# Substitutions in an antibody Fv against a Dyadobacter PIN-domain protein

Target sequence: MKLLFDENISYRIVKKLKSSFPDSIHVSHTPLQYASRDRYIWEYAKNKGYIIVTFDEDFKDLADLLSFPPKVILLKTGNCSTNAVARLLLNTLTEITTFNNSGVYGLMEIS

Starting Fv: VH: EVQLLESGGGLVQPGGSLRLSCAASGLTFSEYTMTWVRQAPGKGLEWVSGITKKTLKAYYADSVKGRFTISRDNSKNTLYLQMNSLRAEDTAVYYCAKNLLGSIFLEYWGQGTLVTVSS VL: DIQMTQSPSSLSASVGDRVTITCRSSQGIFDKVAWYQQKPEKAPQSLIYAASTLQSGVPSRFSGSGSGTDFTLTISNLQPEDFATYYCQQYFVLPTTFGGGTKVEIK

Computed backbone of the complex, before any changes:
Amino acid sequence: MKLLFDENISYRIVKKLKSSFPDSIHVSHTPLQYASRDRYIWEYAKNKGYIIVTFDEDFKDLADLLSFPPKVILLKTGNCSTNAVARLLLNTLTEITTFNNSGVYGLMEIS
Amino acid sequence: EVQLLESGGGLVQPGGSLRLSCAASGLTFSEYTMTWVRQAPGKGLEWVSGITKKTLKAYYADSVKGRFTISRDNSKNTLYLQMNSLRAEDTAVYYCAKNLLGSIFLEYWGQGTLVTVSS
Amino acid sequence: DIQMTQSPSSLSASVGDRVTITCRSSQGIFDKVAWYQQKPEKAPQSLIYAASTLQSGVPSRFSGSGSGTDFTLTISNLQPEDFATYYCQQYFVLPTTFGGGTKVEIK
């Protein structure tokens, strides 16, 4: 499974998660333009097979409007350090794997 | 068979209010985003408002923001549009539409209800 | 907001003709284009979504093509019942927007 981290998460998380999520990227490494950015991120993730990882509640609204794919992991922790986000994702890896394989759920909230 | 039936249109003076209803049948109403589109006499189509299925997030065209309120009652399979501070340029046929699942595409349309805003 | 520029605004054709209607979006929208048919004093009816996917029950003489910014509706073997106004729609972002319409008149 491939994760796409939005701009509110540090790009350095990709390296920290290399062993568990080796094909993951940060939005800064995509060709996306800024205008209407969330909608283009959504479509990029859909077309390339990424799960979006974000703090941004606007992706919850997009998931409601457009339905998966792509799936969204919404971090409900508030802003926290890159190390804290990395530990959270690693500690929930089994649940994320189950979520990735679900045909029913397109939004996972982690708090 | 999906059926959408609008009602509540009529003649109203500028500054007045109307509430439109759209009764839906032949679908699991709560699973779909619902939309209002209008068409002024002899003119093209203009999106007015939409409301999502789970979070009930409402979206509005700039031309109606602050004056119109979209809502839904899933227990009654009914979509609403509360229109306040009506203006002459709001004169149109108002259509209820059902979005395709997971899309902004407007799969099914009602027959429309006419709103005329005139002195 | 994304503008949809539809052309022509009207055309006249004979039964059996092939007609082509175009829409251009002001920015890239992938395949998020729909086409609608509206007969006089009737509600619009959906014809095509995802640029090229026919809605259930739509005759196969209707077809759609395009991606990105340039989109086409084609009606082959035009029939008398195809007299109507046709609208394109981008449904990539809200506000969703429509082309200005193309009135197809049968000679």

The target is a predicted PIN-domain nuclease from Dyadobacter, possibly part of a toxin-antitoxin system. Binder residues carry H: or L: for the heavy or light chain, and unprefixed residues are the target's. Numbering is sequential along each chain. All structures and binding changes here are computed, not measured.

The site has two largely helical patches. At the first, CDR-H2 surrounds Asp64 and reaches Asp61, Leu65 and Ser67, while H:Ile104 of CDR-H3 rests against Leu65 and Leu66. At the second, CDR-L1 and CDR-L3 cover Arg39, Tyr40 and Glu43, with Lys46 nearby. Each design is built on the baseline, the best sequence so far, and compared with it.

## Design 1: H:K54F

Variant H:K54F is predicted to preserve affinity. In CDR-H2, H:Lys54 lies against Asp64 and hydrogen-bonds to it through the backbone. Phenylalanine keeps that bond, which needs no particular side chain, but loses the packing. A new contact between L:Leu94 and Leu65 may compensate. The baseline stays.

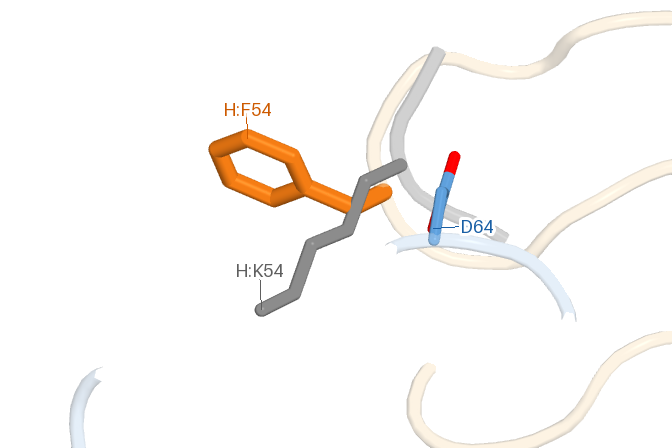
H:K54F beside Asp64, with the old side chain gray, the new one orange and target residues blue. Each close-up shows one of several predicted models, with close polar atoms joined by dashes; the description keeps to bonds found in a majority of the models.

## Design 2: H:S103I

Following H:S103I, the complex shows impaired binding in the model. H:Ser103 in CDR-H3 only grazes Leu65 and Leu66, and isoleucine just brushes Leu66. The added hydrophobic bulk finds no real packing, and its branched shape may suit the loop poorly. Serine is retained.

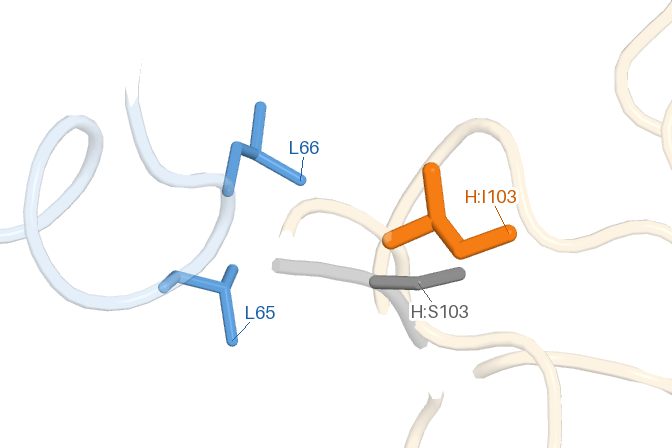
H:S103I with Leu65 and Leu66.

## Design 3: H:L101P

With H:L101P, predicted binding improves over the baseline. Neither residue at this CDR-H3 position has a lasting contact with the target. Elsewhere, H:Lys53 loses its hydrogen bond to Ser67 and H:Ile104 its packing on Leu66, so the contacts do not explain the gain. Proline restricts the backbone and might steady the loop. It enters the baseline.

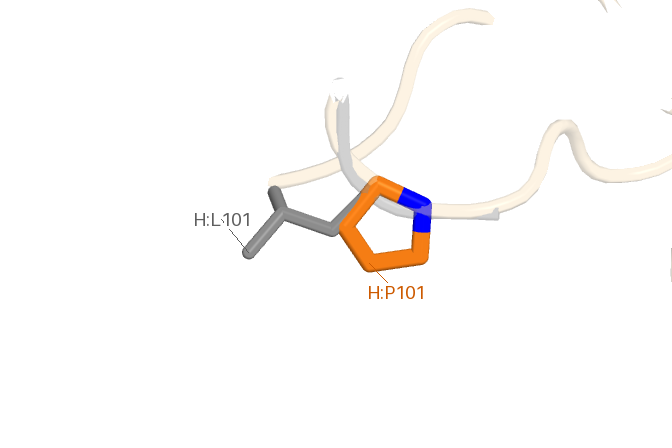
H:L101P, with no target residue near enough to be drawn.

## Design 4: H:K53R/L:F30L

Variant H:K53R/L:F30L is predicted to lower affinity sharply. H:Lys53 in CDR-H2 forms a salt bridge with Asp64 and a hydrogen bond to its backbone. Arginine keeps the charge but trades these for a hydrogen bond to Ser67. In CDR-L1, L:Leu30 covers Tyr40 and Glu43 as phenylalanine does, though with a smaller, nonaromatic surface.

Nearby, H:Lys57 gains a salt bridge to Asp61 as H:Thr55 loses its bond there, and L:Lys32 now sits near the like charge of Arg39 instead of Lys46. Either substitution could be responsible for the drop, and neither is kept.

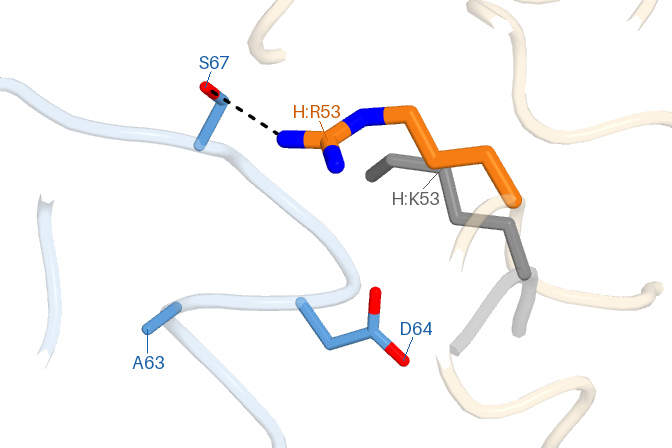
H:K53R with Ala63, Asp64 and Ser67.

## Design 5: H:K54F

Following H:K54F, now alongside H:Pro101, modelled binding is severely impaired. The baseline lysine has its backbone bond and packing at Asp64, but the variant cannot be placed reliably on the target, so no new contacts can be read. The contrast with design 1 may reflect the changed background or uncertainty in the prediction. Lysine stays.

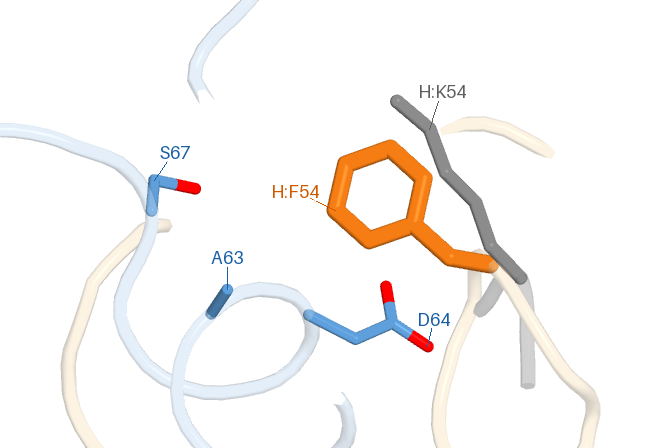
H:K54F laid onto the earlier design's pose, with Ala63, Asp64 and Ser67.

## Design 6: L:K32Y

With L:K32Y, computed binding improves. L:Lys32 in CDR-L1 forms a salt bridge with Glu43 but also sits near the positive Lys46. Tyrosine hydrogen-bonds to both and lays its ring against Glu43, while H:Ile104 regains Leu66.

A neutral hydroxyl can both donate and accept hydrogen bonds, so it probably suits these neighboring opposite charges better than a lysine that attracts one and repels the other. L:Tyr32 joins the baseline.

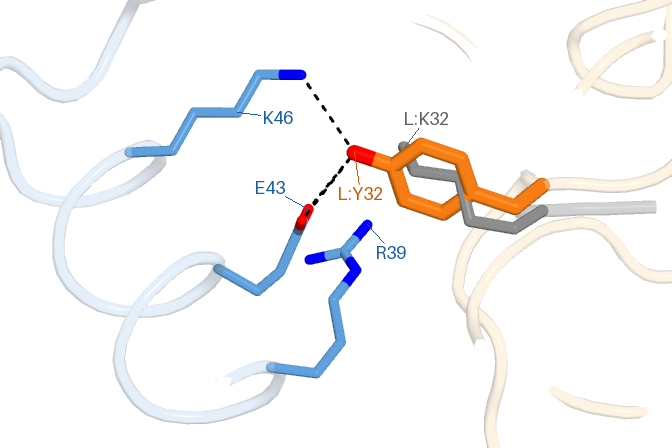
L:K32Y with Arg39, Glu43 and Lys46.

## Design 7: L:Q27S/L:Y32N

Variant L:Q27S/L:Y32N is predicted to be strongly affinity-lowering. Both positions lie in CDR-L1. Serine drops the hydrogen bond from L:Gln27 to Tyr40. Asparagine loses the tyrosine's bonds and packing, and only skims Arg39 and Glu43: it is polar, but apparently too short to bridge Glu43 and Lys46.

L:Asp31 also comes near the like charge of Glu43, and H:Ile104 leaves Leu66, although H:Lys57 pairs with Asp61. The two substitutions cannot be weighed separately here, and both are dropped.

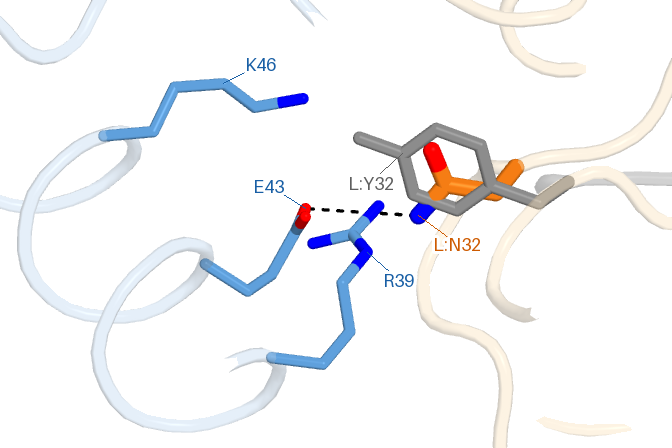
L:Y32N with Arg39, Glu43 and Lys46.

## Design 8: H:K54F

Following H:K54F on the L:Tyr32 baseline, predicted binding is essentially unchanged. This time phenylalanine keeps both the backbone bond and the packing at Asp64. H:Lys57 gains a salt bridge to Asp61 and L:Leu94 meets Leu65, while H:Thr55 loses contact with Lys60 and Asp61. The ring shows no advantage in any of these backgrounds and is not adopted.

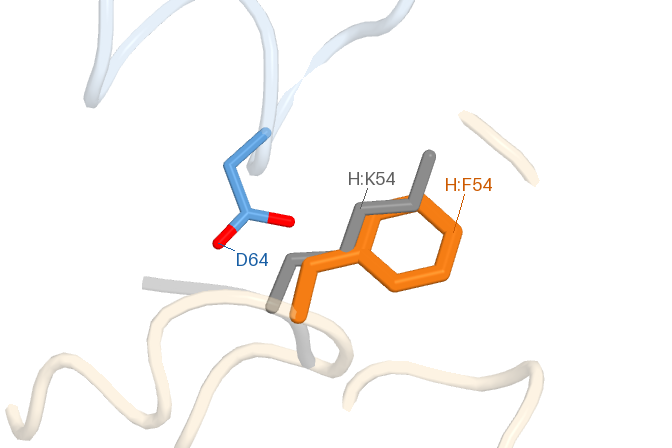
H:K54F next to Asp64.

## Design 9: H:K54N/L:Q27S

With H:K54N/L:Q27S, modelled binding improves over the baseline. H:Asn54 preserves the lysine's backbone bond and packing at Asp64 and adds a side-chain hydrogen bond, as an amide readily does with a carboxylate. L:Ser27 gives up the bond to Tyr40 and only just reaches it.

The new bond is a plausible source of the gain, but neither substitution is tested alone. Since L:Ser27 is tolerated here, suspicion for design 7 falls mainly on L:Y32N. Both substitutions are carried forward.

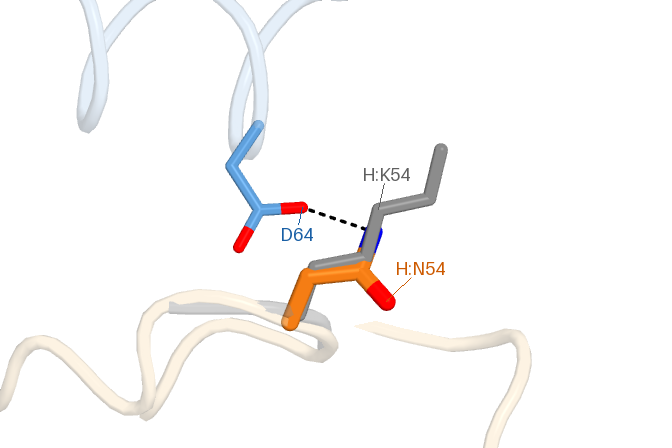
H:K54N beside Asp64.

## Design 10: L:Y32L

Variant L:Y32L is predicted to lower affinity severely, and no trustworthy bound arrangement emerges. Leucine has neither the tyrosine's ring nor a group that could hydrogen-bond to Glu43 and Lys46. Taken with lysine and asparagine, this suggests that the position needs both reach and neutral polarity. Tyrosine stays.

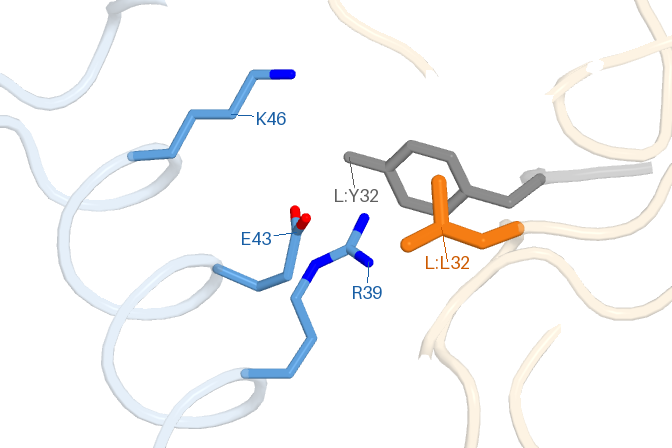
L:Y32L with Arg39, Glu43 and Lys46.

## Design 11: L:V93E

Following L:V93E, computed binding is about the same. L:Val93 in CDR-L3 packs against Arg39, whereas glutamate forms a salt bridge with the loop residue Arg37. L:Gly28 and L:Phe30 also regain Tyr40, and L:Leu94 meets Leu65. The lost packing and the cost of stripping water from the charges may offset these gains. The baseline keeps valine.

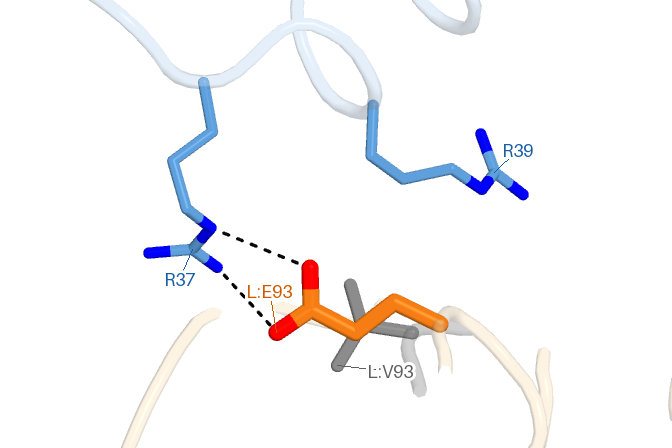
L:V93E with Arg37 and Arg39.

## Design 12: H:E31K/L:V93E

With H:E31K/L:V93E, predicted binding holds steady. L:Glu93 again exchanges packing on Arg39 for the Arg37 salt bridge. H:Glu31 in CDR-H1 has no persistent target contact, and neither does its lysine replacement. The L:Gly28 and L:Leu94 contacts recur, while hydrogen bonds from H:Thr55 to Asp61 and from the H:Ser103 backbone to Leu65 disappear.

Compared with design 11, reversing a charge away from the interface appears to add nothing. Neither substitution is taken up.

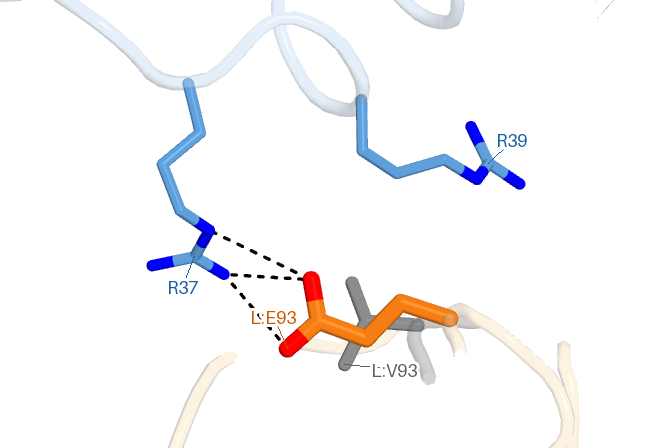
L:V93E near Arg37 and Arg39.

## Design 13: H:I104W

Variant H:I104W is predicted to reduce affinity greatly. H:Ile104 fits against Leu65 and Leu66, but tryptophan holds only Leu65. H:Lys53 loses its hold on Asp64, and H:Asn54 loses its backbone bond there, despite new contacts from H:Lys57 to Asp61 and from H:Tyr59 to Leu65. The large ring probably shifts the heavy chain on this patch. Isoleucine is retained.

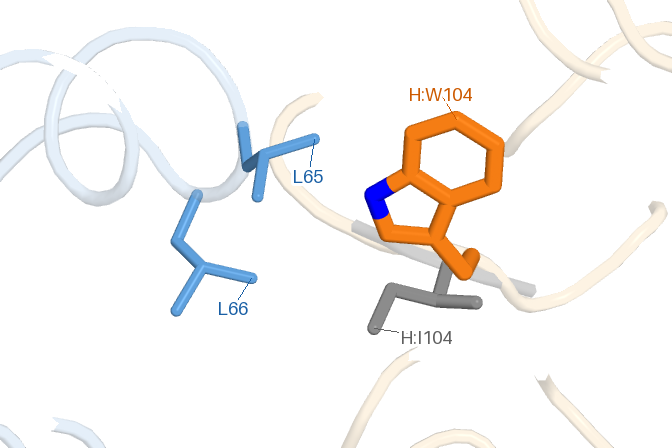
H:I104W with Leu65 and Leu66.

## Design 14: L:V93L

Following L:V93L, the modelled complex binds about as well as before. Leucine extends the valine's packing from Arg39 to Arg37 and Tyr40. Wider coverage of this rather polar surface seems to bring little, and the position appears tolerant of both aliphatic and acidic side chains. The baseline stays.

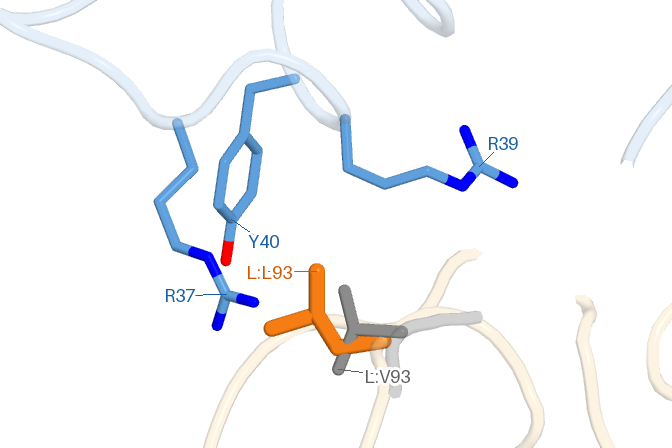
L:V93L with Arg37, Arg39 and Tyr40.

## Design 15: L:S27N

With L:S27N, computed binding stays level with the baseline. Asparagine, like serine, makes only glancing contact with Tyr40. It carries the same amide as the original glutamine but is one methylene shorter, which probably keeps it from forming the hydrogen bond. Serine remains.

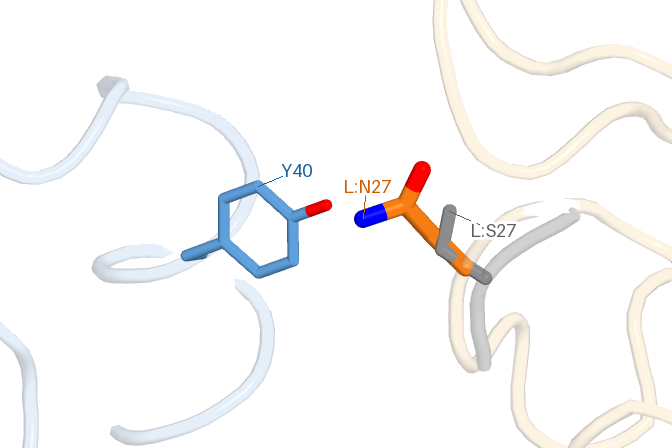
L:S27N beside Tyr40.

## Design 16: L:F92W

Variant L:F92W is predicted to weaken binding drastically. L:Phe92 in CDR-L3 sits against Arg39, Tyr40 and Glu43, and its backbone hydrogen-bonds to Arg39. With tryptophan, the model finds no dependable placement on the target. The larger ring may not fit among these residues, though there are no new contacts to confirm this. Phenylalanine stays.

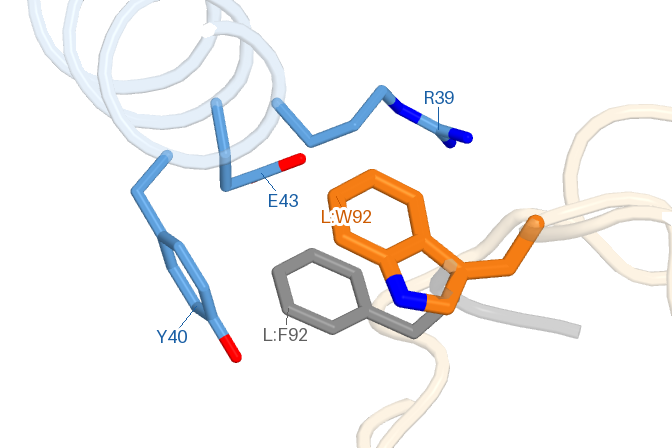
L:F92W with Arg39, Tyr40 and Glu43.

## Design 17: H:K53A/L:S27Q/L:V93E

Following H:K53A/L:S27Q/L:V93E, the complex shows improved predicted binding. The restored L:Gln27 hydrogen-bonds to Tyr40 and Arg37, L:Glu93 leaves Arg39 to pair with Arg37, and L:Gly28 and L:Phe30 engage Tyr40. H:Ala53 gives up the lysine's interactions with Asp64, and H:Asn54 loses its contacts there too, while H:Lys57 forms a salt bridge with Asp61.

The H:Lys53 salt bridge is thus dispensable in this setting, so its loss alone may not explain design 4. L:V93E is neutral by itself, and the gain may come from glutamine and glutamate meeting Arg37 together, from the smaller H:Ala53, or from both. All three substitutions are kept.

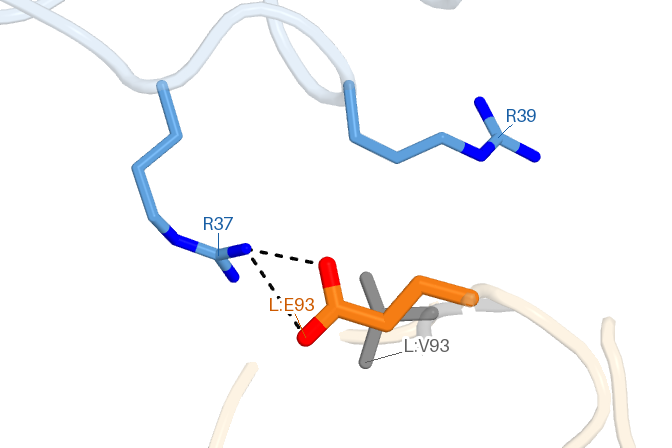
L:V93E alongside Arg37 and Arg39.

## The resulting Fv

Design 17 is the best overall, with a confidently modelled interface and far better predicted binding than the start. It carries H:K53A/H:K54N/H:L101P/L:K32Y/L:V93E, with L:Gln27 back in place.

Final Fv: VH: EVQLLESGGGLVQPGGSLRLSCAASGLTFSEYTMTWVRQAPGKGLEWVSGITANTLKAYYADSVKGRFTISRDNSKNTLYLQMNSLRAEDTAVYYCAKNLPGSIFLEYWGQGTLVTVSS VL: DIQMTQSPSSLSASVGDRVTITCRSSQGIFDYVAWYQQKPEKAPQSLIYAASTLQSGVPSRFSGSGSGTDFTLTISNLQPEDFATYYCQQYFELPTTFGGGTKVEIK

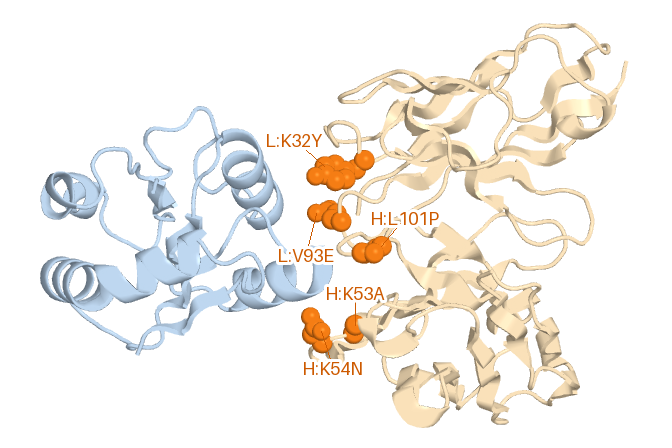
The final complex, with the target pale blue, the binder pale orange and side chains that differ from the start as orange spheres.

## What the predictions favor for this target

On the light-chain side, the predictions favor aromatic side chains of the right size. L:Tyr32 supplies a long, neutral hydrogen-bonding group for Glu43 and Lys46, L:Phe92 fits against Arg39 and Tyr40, and L:Phe30 covers Tyr40 and Glu43. L:Gln27 and L:Glu93 offer polar partners for Arg37, although their benefit appears only in a combined design.

On the heavy-chain side, the small hydroxyl side chains of H:Thr52 and H:Thr55 hold Asp64, and H:Lys57 complements Asp61. The hydrophobic Leu65 and Leu66 suit a medium-sized aliphatic residue, H:Ile104, with L:Leu94 also covering Leu65. H:Pro101 is favored without touching the target, and H:Ala53 and H:Asn54 make no steady contact in the final model.

The predictions disfavor tryptophan in place of H:Ile104 or L:Phe92, isoleucine in place of H:Ser103, and the H:K53R/L:F30L pair. They also argue against replacing L:Tyr32 with a short, nonpolar or positively charged side chain. Fit to the local shape and charge appears to matter more than added bulk or an extra salt bridge.